Student: How does a binder cover a greasy patch of beta sheet when charged and polar side chains lie all around it? That is the problem posed by this site on a SnoaL-like domain-containing protein from Actinomycetes.

The target sequence is: MNRTDLAQKYIEIWNERDAGRRRSAIDAVLTEDSVYSDPDWEAVEGRDDIDTMIGRAREKFGDLAFSLGEVINERHDLMLFTWRLGRPGEPPVATGYDVVRFEKGSIRRIDGFFV

The starting minibinder, 77 residues long, is: MSEEVKQKAIRLHKEEMERVLEYYKSKGASDEKIELVYRLDRAFGLVLQVFIDNDDEDSLPTRINLLGKRAIKEVDS

Predicted complex (target, then binder):
């Protein structure tokens, strides 16, 4: 699975409403000791806590969905990509950028930034 | 990476984002577009810090240039 496909699968985790399918996707995409940070969530460590964080964040998103924008840059084990949050057929309500660090075909670290 | 290289990268990013801002001011861009440039400056400064913390110094000039070009693309979209 190439790194762009992995980033796409990571974005789809945020859209998954079923707790079981979301946890399975987290296990497939993230390393066991992965770390997630953004302006609202300081250094959430490990699959269990990331799963809980996403579940809580989804309560705020309602019917909004994330979509992968462009991969801006990939060098060494780091990738910068953009994403959008919105409803289908409508302008996005938010956009942002993630820097992800890969490790052995999985994502080891995510740092998110809102625009 | 030395502290001097880190500070140079931060300065070069700020200079690049200042050029982007002045470009849009010179074109008479709306207040909304100018505000977007400021928001991108803040977001991309944080992105650069992640690159500084996790990458070698040889990558930084390319990444600073890409962020500047991306800011223009975002504002024009």
């Amino acid at each position: 699975m190439n790194r762009t496909d992995l980033a796409q699968k990571y974005i789809e985790i945020w859209n998954e409403r079923d707790a079981g399918r979301r946890r399975s996707a987290i296990d497939a995409v993230l390393t066991e000791d992965s770390v997630y940070s953004d302006p609202d969530w300081e250094a959430v460590e490990g699959r269990d806590d990331i799963d809980t964080m996403i579940g809580r964040a989804r309560e705020k998103f309602g019917d909004l969905a994330f979509s992968l924008g462009e991969v801006i840059n990939e060098r060494h084990d780091l990738m910068l990509f953009t994403w959008r949050l919105g409803r289908p057929g409508e302008p996005p309500v938010a956009t942002g950028y993630d820097v992800v660090r890969f490790e052995k075909g999985s994502i080891r670290r995510i740092d998110g930034f809102f625009v | 990476m030395s502290e001097e290289v880190k500070q140079k990268a931060i300065r070069l990013h700020k200079e690049e984002m200042e050029r982007v801002l002045e470009y849009y001011k010179s074109k008479g861009a709306s207040d909304e577009k100018i505000e977007l440039v400021y928001r991108l400056d803040r977001a991309f400064g944080l992105v650069l810090q992640v690159f500084i913390d996790n990458d070698d110094e040889d990558s930084l000039p390319t990444r600073i240039n890409l962020l500047g070009k991306r800011a223009i693309k975002e504002v024009d979209s």

Tutor: It has to match both kinds of surface, since burying a polar group without a partner is costly. In the starting design, helix 2 lays mostly nonpolar side chains on the sheet, while helix 3 and the loop before it supply hydrogen bonds and salt bridges. These structures and binding effects, however believable, are computed rather than measured.

Student: What happens with F to L at position 44 of the binder?

Tutor: Computed binding drops sharply. F44, on helix 2, rests against the target's Y97, and with leucine there is no reliable placement of the binder. The broad aromatic ring probably covers that tyrosine in a way leucine cannot. The start remains the parent sequence.

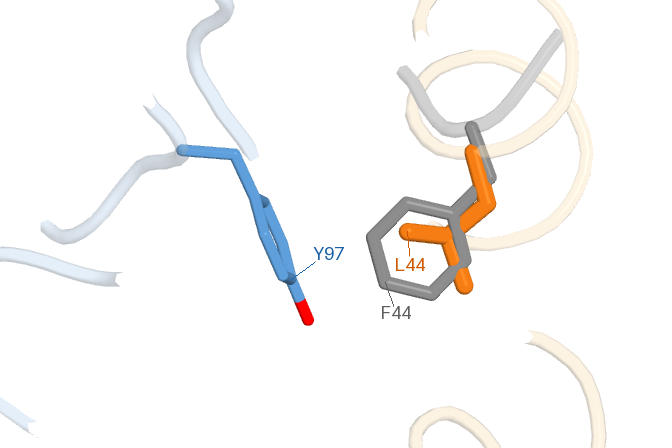
F to L at position 44 beside target Y97, with the old side chain gray, the new one orange and the target residue blue. In every panel, a dashed line is a polar contact in that particular model; only those that persist from model to model count as bonds in the text.

Student: And L to V at position 40?

Tutor: That mutation is expected to hurt badly. L40 on helix 2 touches the target's V115, and the valine variant has no convincing bound position. Valine is shorter and less comfortable in a helix, and either could matter.

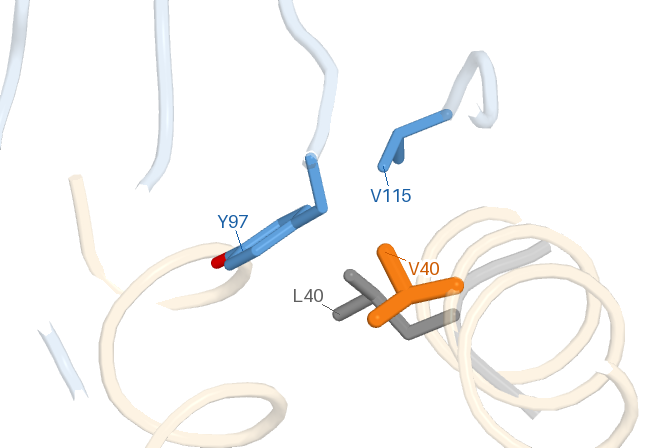
L to V at position 40, laid onto the parent's pose, with target Y97 and V115.

Student: What about a larger residue, L to W at position 40?

Tutor: Computed binding again falls a long way. Where leucine meets target V115, tryptophan leaves the docking uncertain. Together with the valine result, this suggests that shape matters here as well as greasiness.

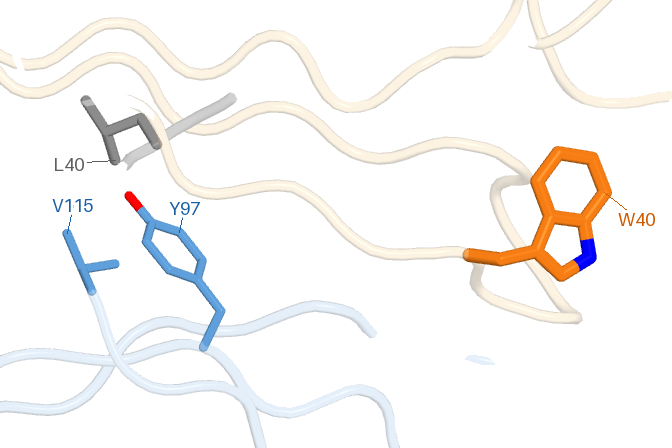
L to W at position 40, overlaid on the parent's pose, with target Y97 and V115.

Student: What does R to E at position 70 do?

Tutor: It is expected to hurt greatly. The binder's R70, on helix 3, forms a salt bridge with the target's E70, lies against I72 and Y97, and hydrogen bonds to Y97. Glutamate yields no trustworthy complex, plausibly because it sets one negative charge against another.

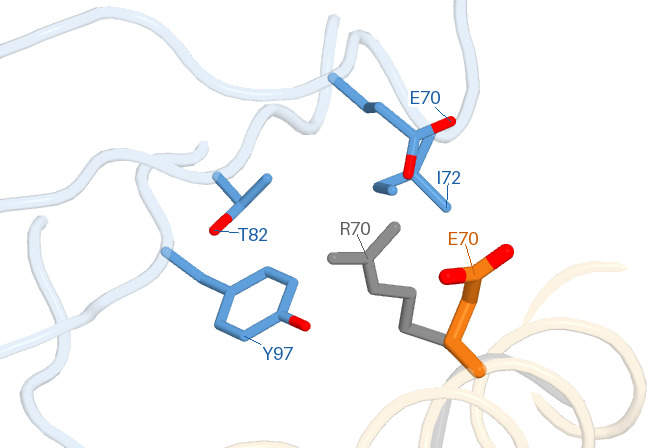
R to E at position 70, laid onto the parent's pose, with target E70, I72, T82 and Y97.

Student: And R to Q at position 70?

Tutor: Computed binding goes up, and this becomes the parent sequence. Glutamine gives up the salt bridge but keeps the contacts with target I72 and Y97, including the hydrogen bond. The positive charge thus seems dispensable, and a neutral amide may be cheaper to tuck against those residues.

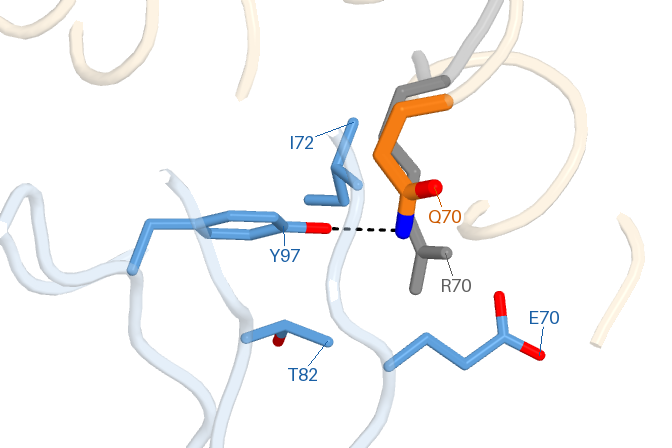
R to Q at position 70, with target E70, I72, T82 and Y97.

Student: How does D to E at position 56 fare?

Tutor: Computed binding goes far down. In the parent sequence, this loop aspartate hydrogen bonds to target H76 and touches L78. Glutamate merely leans on H76, and the salt bridge from binder E74 to target R84 also disappears. The charge is unchanged, so the extra carbon probably misplaces the carboxylate.

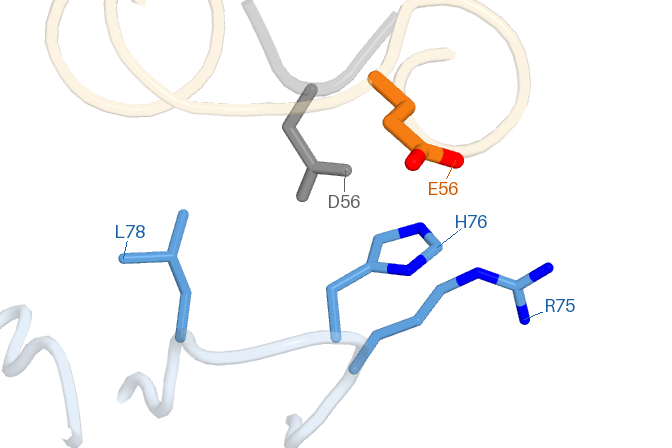
D to E at position 56, with target R75, H76 and L78.

Student: What comes of Q to V at position 70?

Tutor: A large loss of computed binding. Glutamine contacts target I72 and Y97, whereas the valine variant cannot be placed with confidence. Valine lacks both the reach and a side chain able to hydrogen bond to Y97, which may explain it.

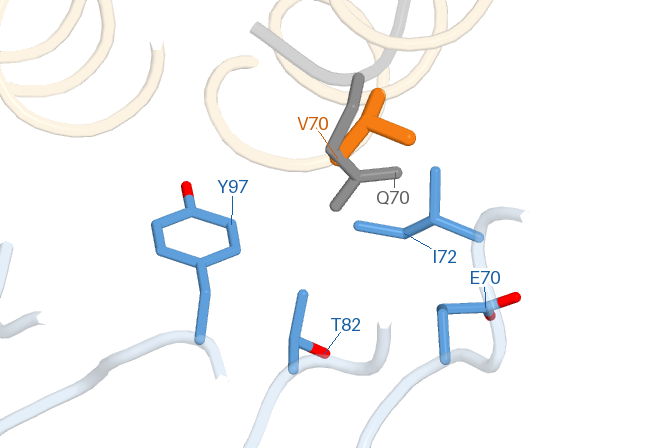
Q to V at position 70, with target E70, I72, T82 and Y97.

Student: And L to P at position 66?

Tutor: This is expected to hurt severely. L66 lies against target N73, and with proline no dependable complex emerges. Proline has no backbone amide hydrogen to donate, so it likely distorts helix 3 as well as removing leucine's contact.

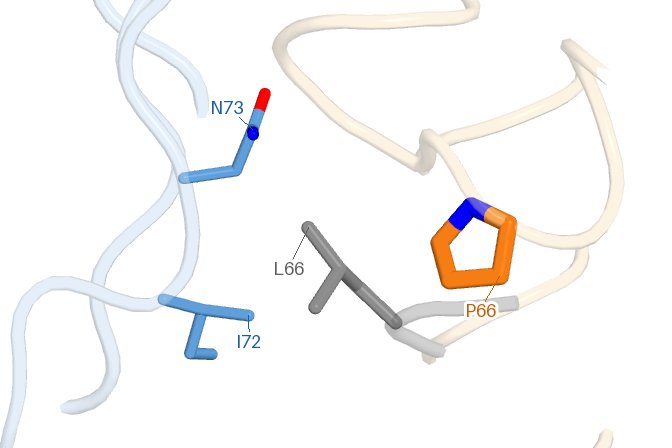
L to P at position 66, overlaid on the parent's pose, with target I72 and N73.

Student: What about F to V at position 44?

Tutor: Computed binding plunges. The ring that meets target Y97 is gone, and the binder's position becomes unclear. Two smaller aliphatic residues now fare poorly here, strengthening the inference that this spot needs a large, flat side chain.

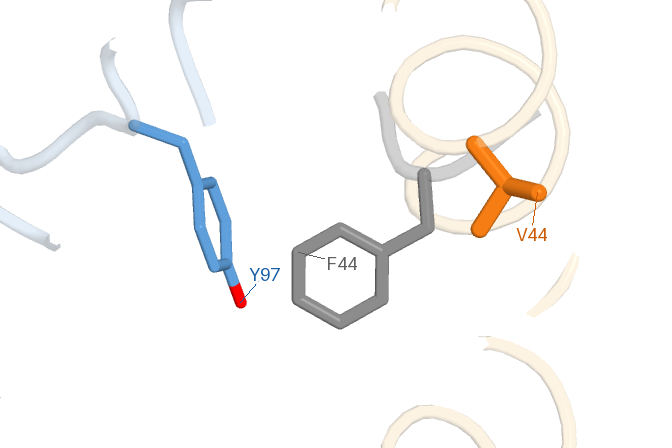
F to V at position 44, with target Y97.

Student: How does the round with L to G at position 46 turn out?

Tutor: The mutation is expected to help, and it joins Q70 in the parent sequence. Leucine on helix 2 sits against target F113, which glycine hardly reaches, while binder E74 gains a contact with target Y97. The binder may settle a little differently, but the contacts do not really explain the gain, especially as glycine usually weakens helices.

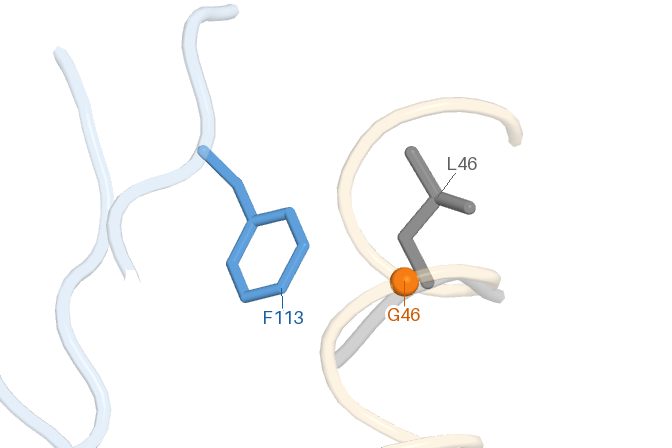
L to G at position 46, with target F113.

Student: And V to N at position 50?

Tutor: Computed binding goes down steeply. V50, on helix 2, nestles against target V99, D111 and F113, and asparagine leaves no well-defined binding arrangement. Its amide would probably have to shed water in a largely nonpolar spot.

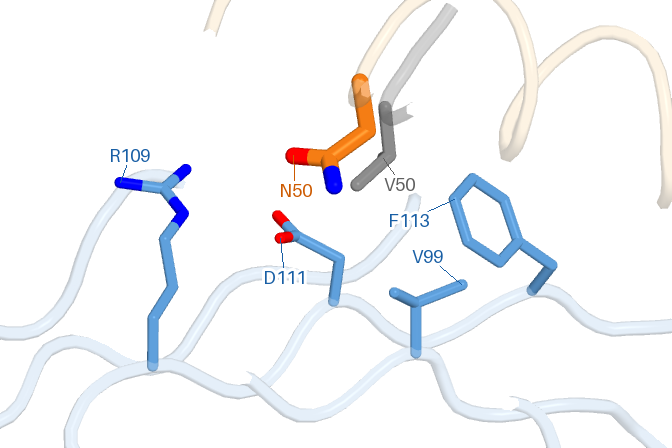
V to N at position 50, with target V99, R109, D111 and F113.

Student: What does Q to N at position 70 do?

Tutor: It lowers computed binding, though less drastically than the other losses so far. Asparagine still touches target I72 and Y97 and keeps the hydrogen bond to Y97, so the contacts offer no clear reason. Perhaps the shorter side chain makes them with poorer geometry.

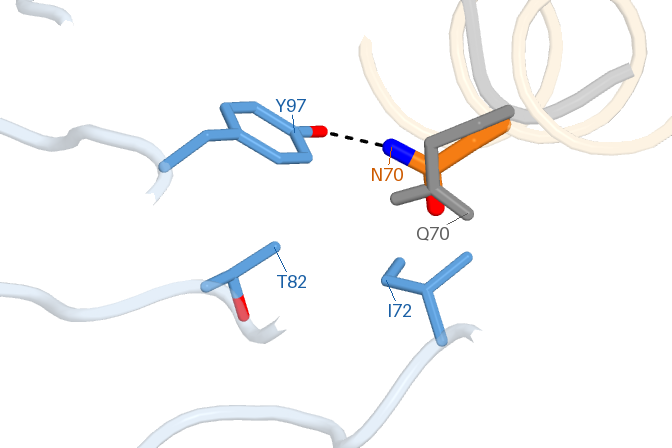
Q to N at position 70, with target I72, T82 and Y97.

Student: What about R to W at position 39?

Tutor: It is expected to hurt a great deal. R39 on helix 2 lies along target V115, and the tryptophan variant has no credible docking. A rigid double ring may not fit where a flexible arginine does.

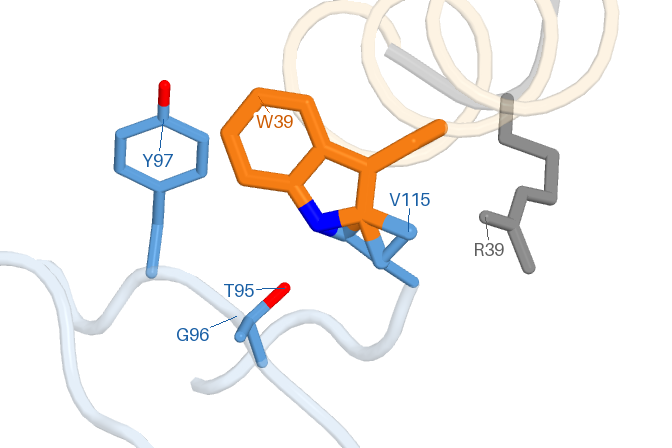
R to W at position 39, with target T95, G96, Y97 and V115.

Student: And V to F at position 47?

Tutor: Computed binding is much lower. V47 on helix 2 is already in contact with target L80, V99 and F113, and phenylalanine leaves the complex unresolved. The likely cause is crowding, with the ring holding the helix off the sheet.

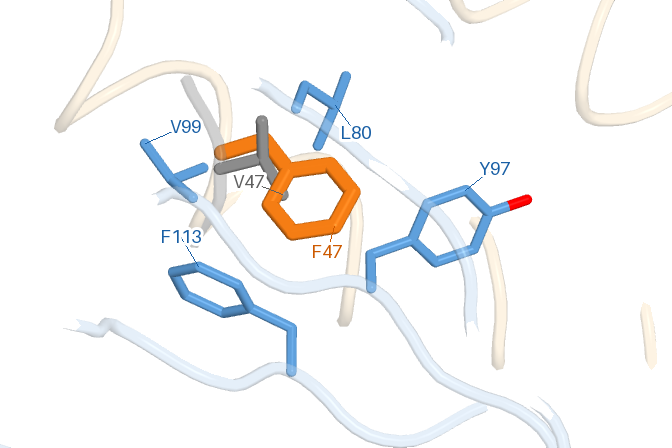
V to F at position 47, with target L80, Y97, V99 and F113.

Student: How does L to V at position 40 behave now that the parent sequence carries G46 and Q70?

Tutor: Once more, computed binding falls heavily. Leucine's contact with target V115 dwindles to a graze of V115 and Y97. Binder A43 and V47 pick up contacts with target Y97, and binder D56 gains a salt bridge to target R75. However, binder S59 loses its hydrogen bond to R75, and binder E74 no longer presses on Y97. The new contacts apparently cannot replace leucine's fit.

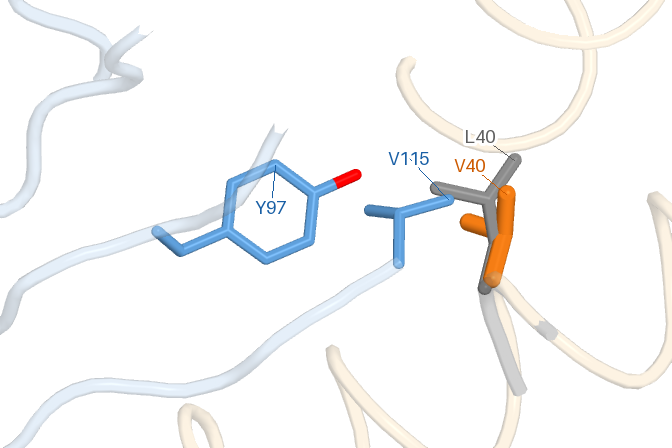
L to V at position 40, with target Y97 and V115.

Student: What happens with A to T at position 43?

Tutor: Computed binding is essentially unchanged, so the parent sequence keeps alanine. On helix 2, A43 only brushes target F113, F114 and V115, while threonine hydrogen bonds to the backbone of F114. That bond may just repay the cost of taking the hydroxyl out of water.

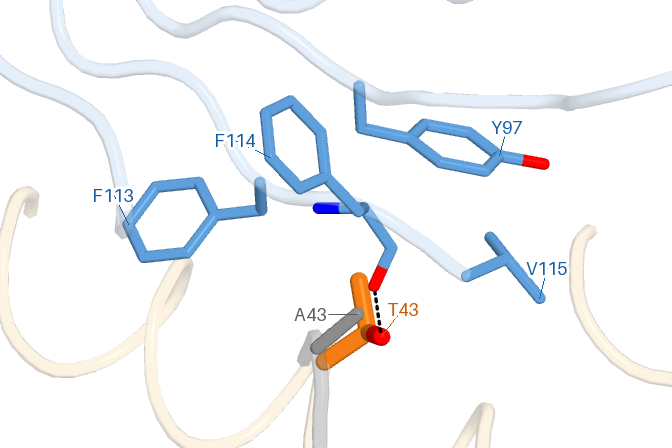
A to T at position 43, with target Y97, F113, F114 and V115.

Student: And R to L at position 63?

Tutor: Computed binding rises, and the mutation is kept. R63 on helix 3 hydrogen bonds to target N73 but also lies against target R75, bringing two positive charges together. Leucine only skims target L80. Elsewhere, binder D56 gains contact with target L78, and binder S59 loses its hydrogen bond to R75. Relief of repulsion seems a likelier cause than leucine's own packing.

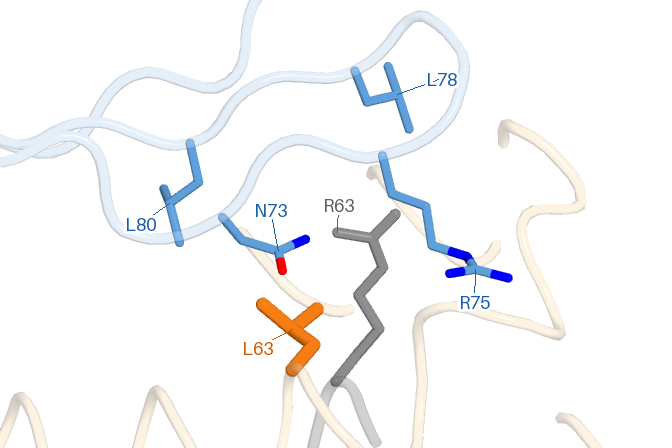
R to L at position 63, with target N73, R75, L78 and L80.

Student: Which design comes out best overall?

Tutor: The one combining R to Q at position 70, L to G at position 46 and R to L at position 63. Its computed binding is far above that of the start, and its interface is predicted with confidence.

Its sequence is: MSEEVKQKAIRLHKEEMERVLEYYKSKGASDEKIELVYRLDRAFGGVLQVFIDNDDEDSLPTLINLLGKQAIKEVDS

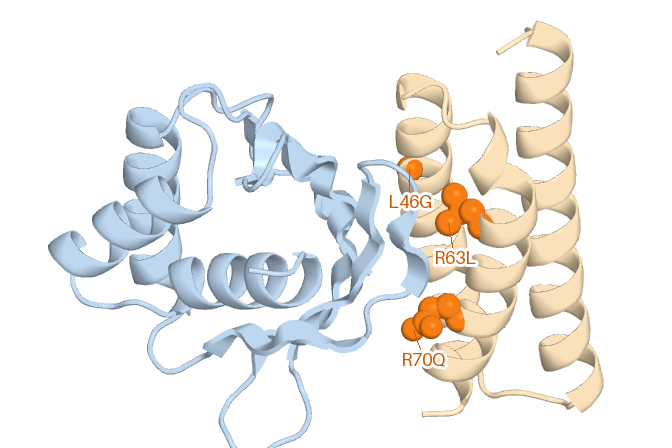
The whole final complex, with the target pale blue, the binder pale orange and the side chains that differ from the start as orange spheres.

Student: So what does this target want from a binder?

Tutor: The predictions favor a closely fitted nonpolar face on helix 2: leucine at 40 against target V115, an aromatic ring at 44 against Y97, and compact valines at 47 and 50 over V99 and F113. The binder's flexible R39 flanks that face, and its F51 covers target L78 and V99, though no round tests F51.

Around this core, they favor polar side chains of suitable length: aspartate at 56 for target H76, and glutamine at 70 for I72 and Y97. Neutral leucine is preferred to arginine at 63, and position 46 can do without its leucine. The binder's K73 and E74, also untested, pair with target E70 and R84.

They disfavor like charges near target E70 or R75, proline within helix 3, smaller side chains at 40 or 44, a polar amide at 50, and bulky rings at 39, 40 or 47.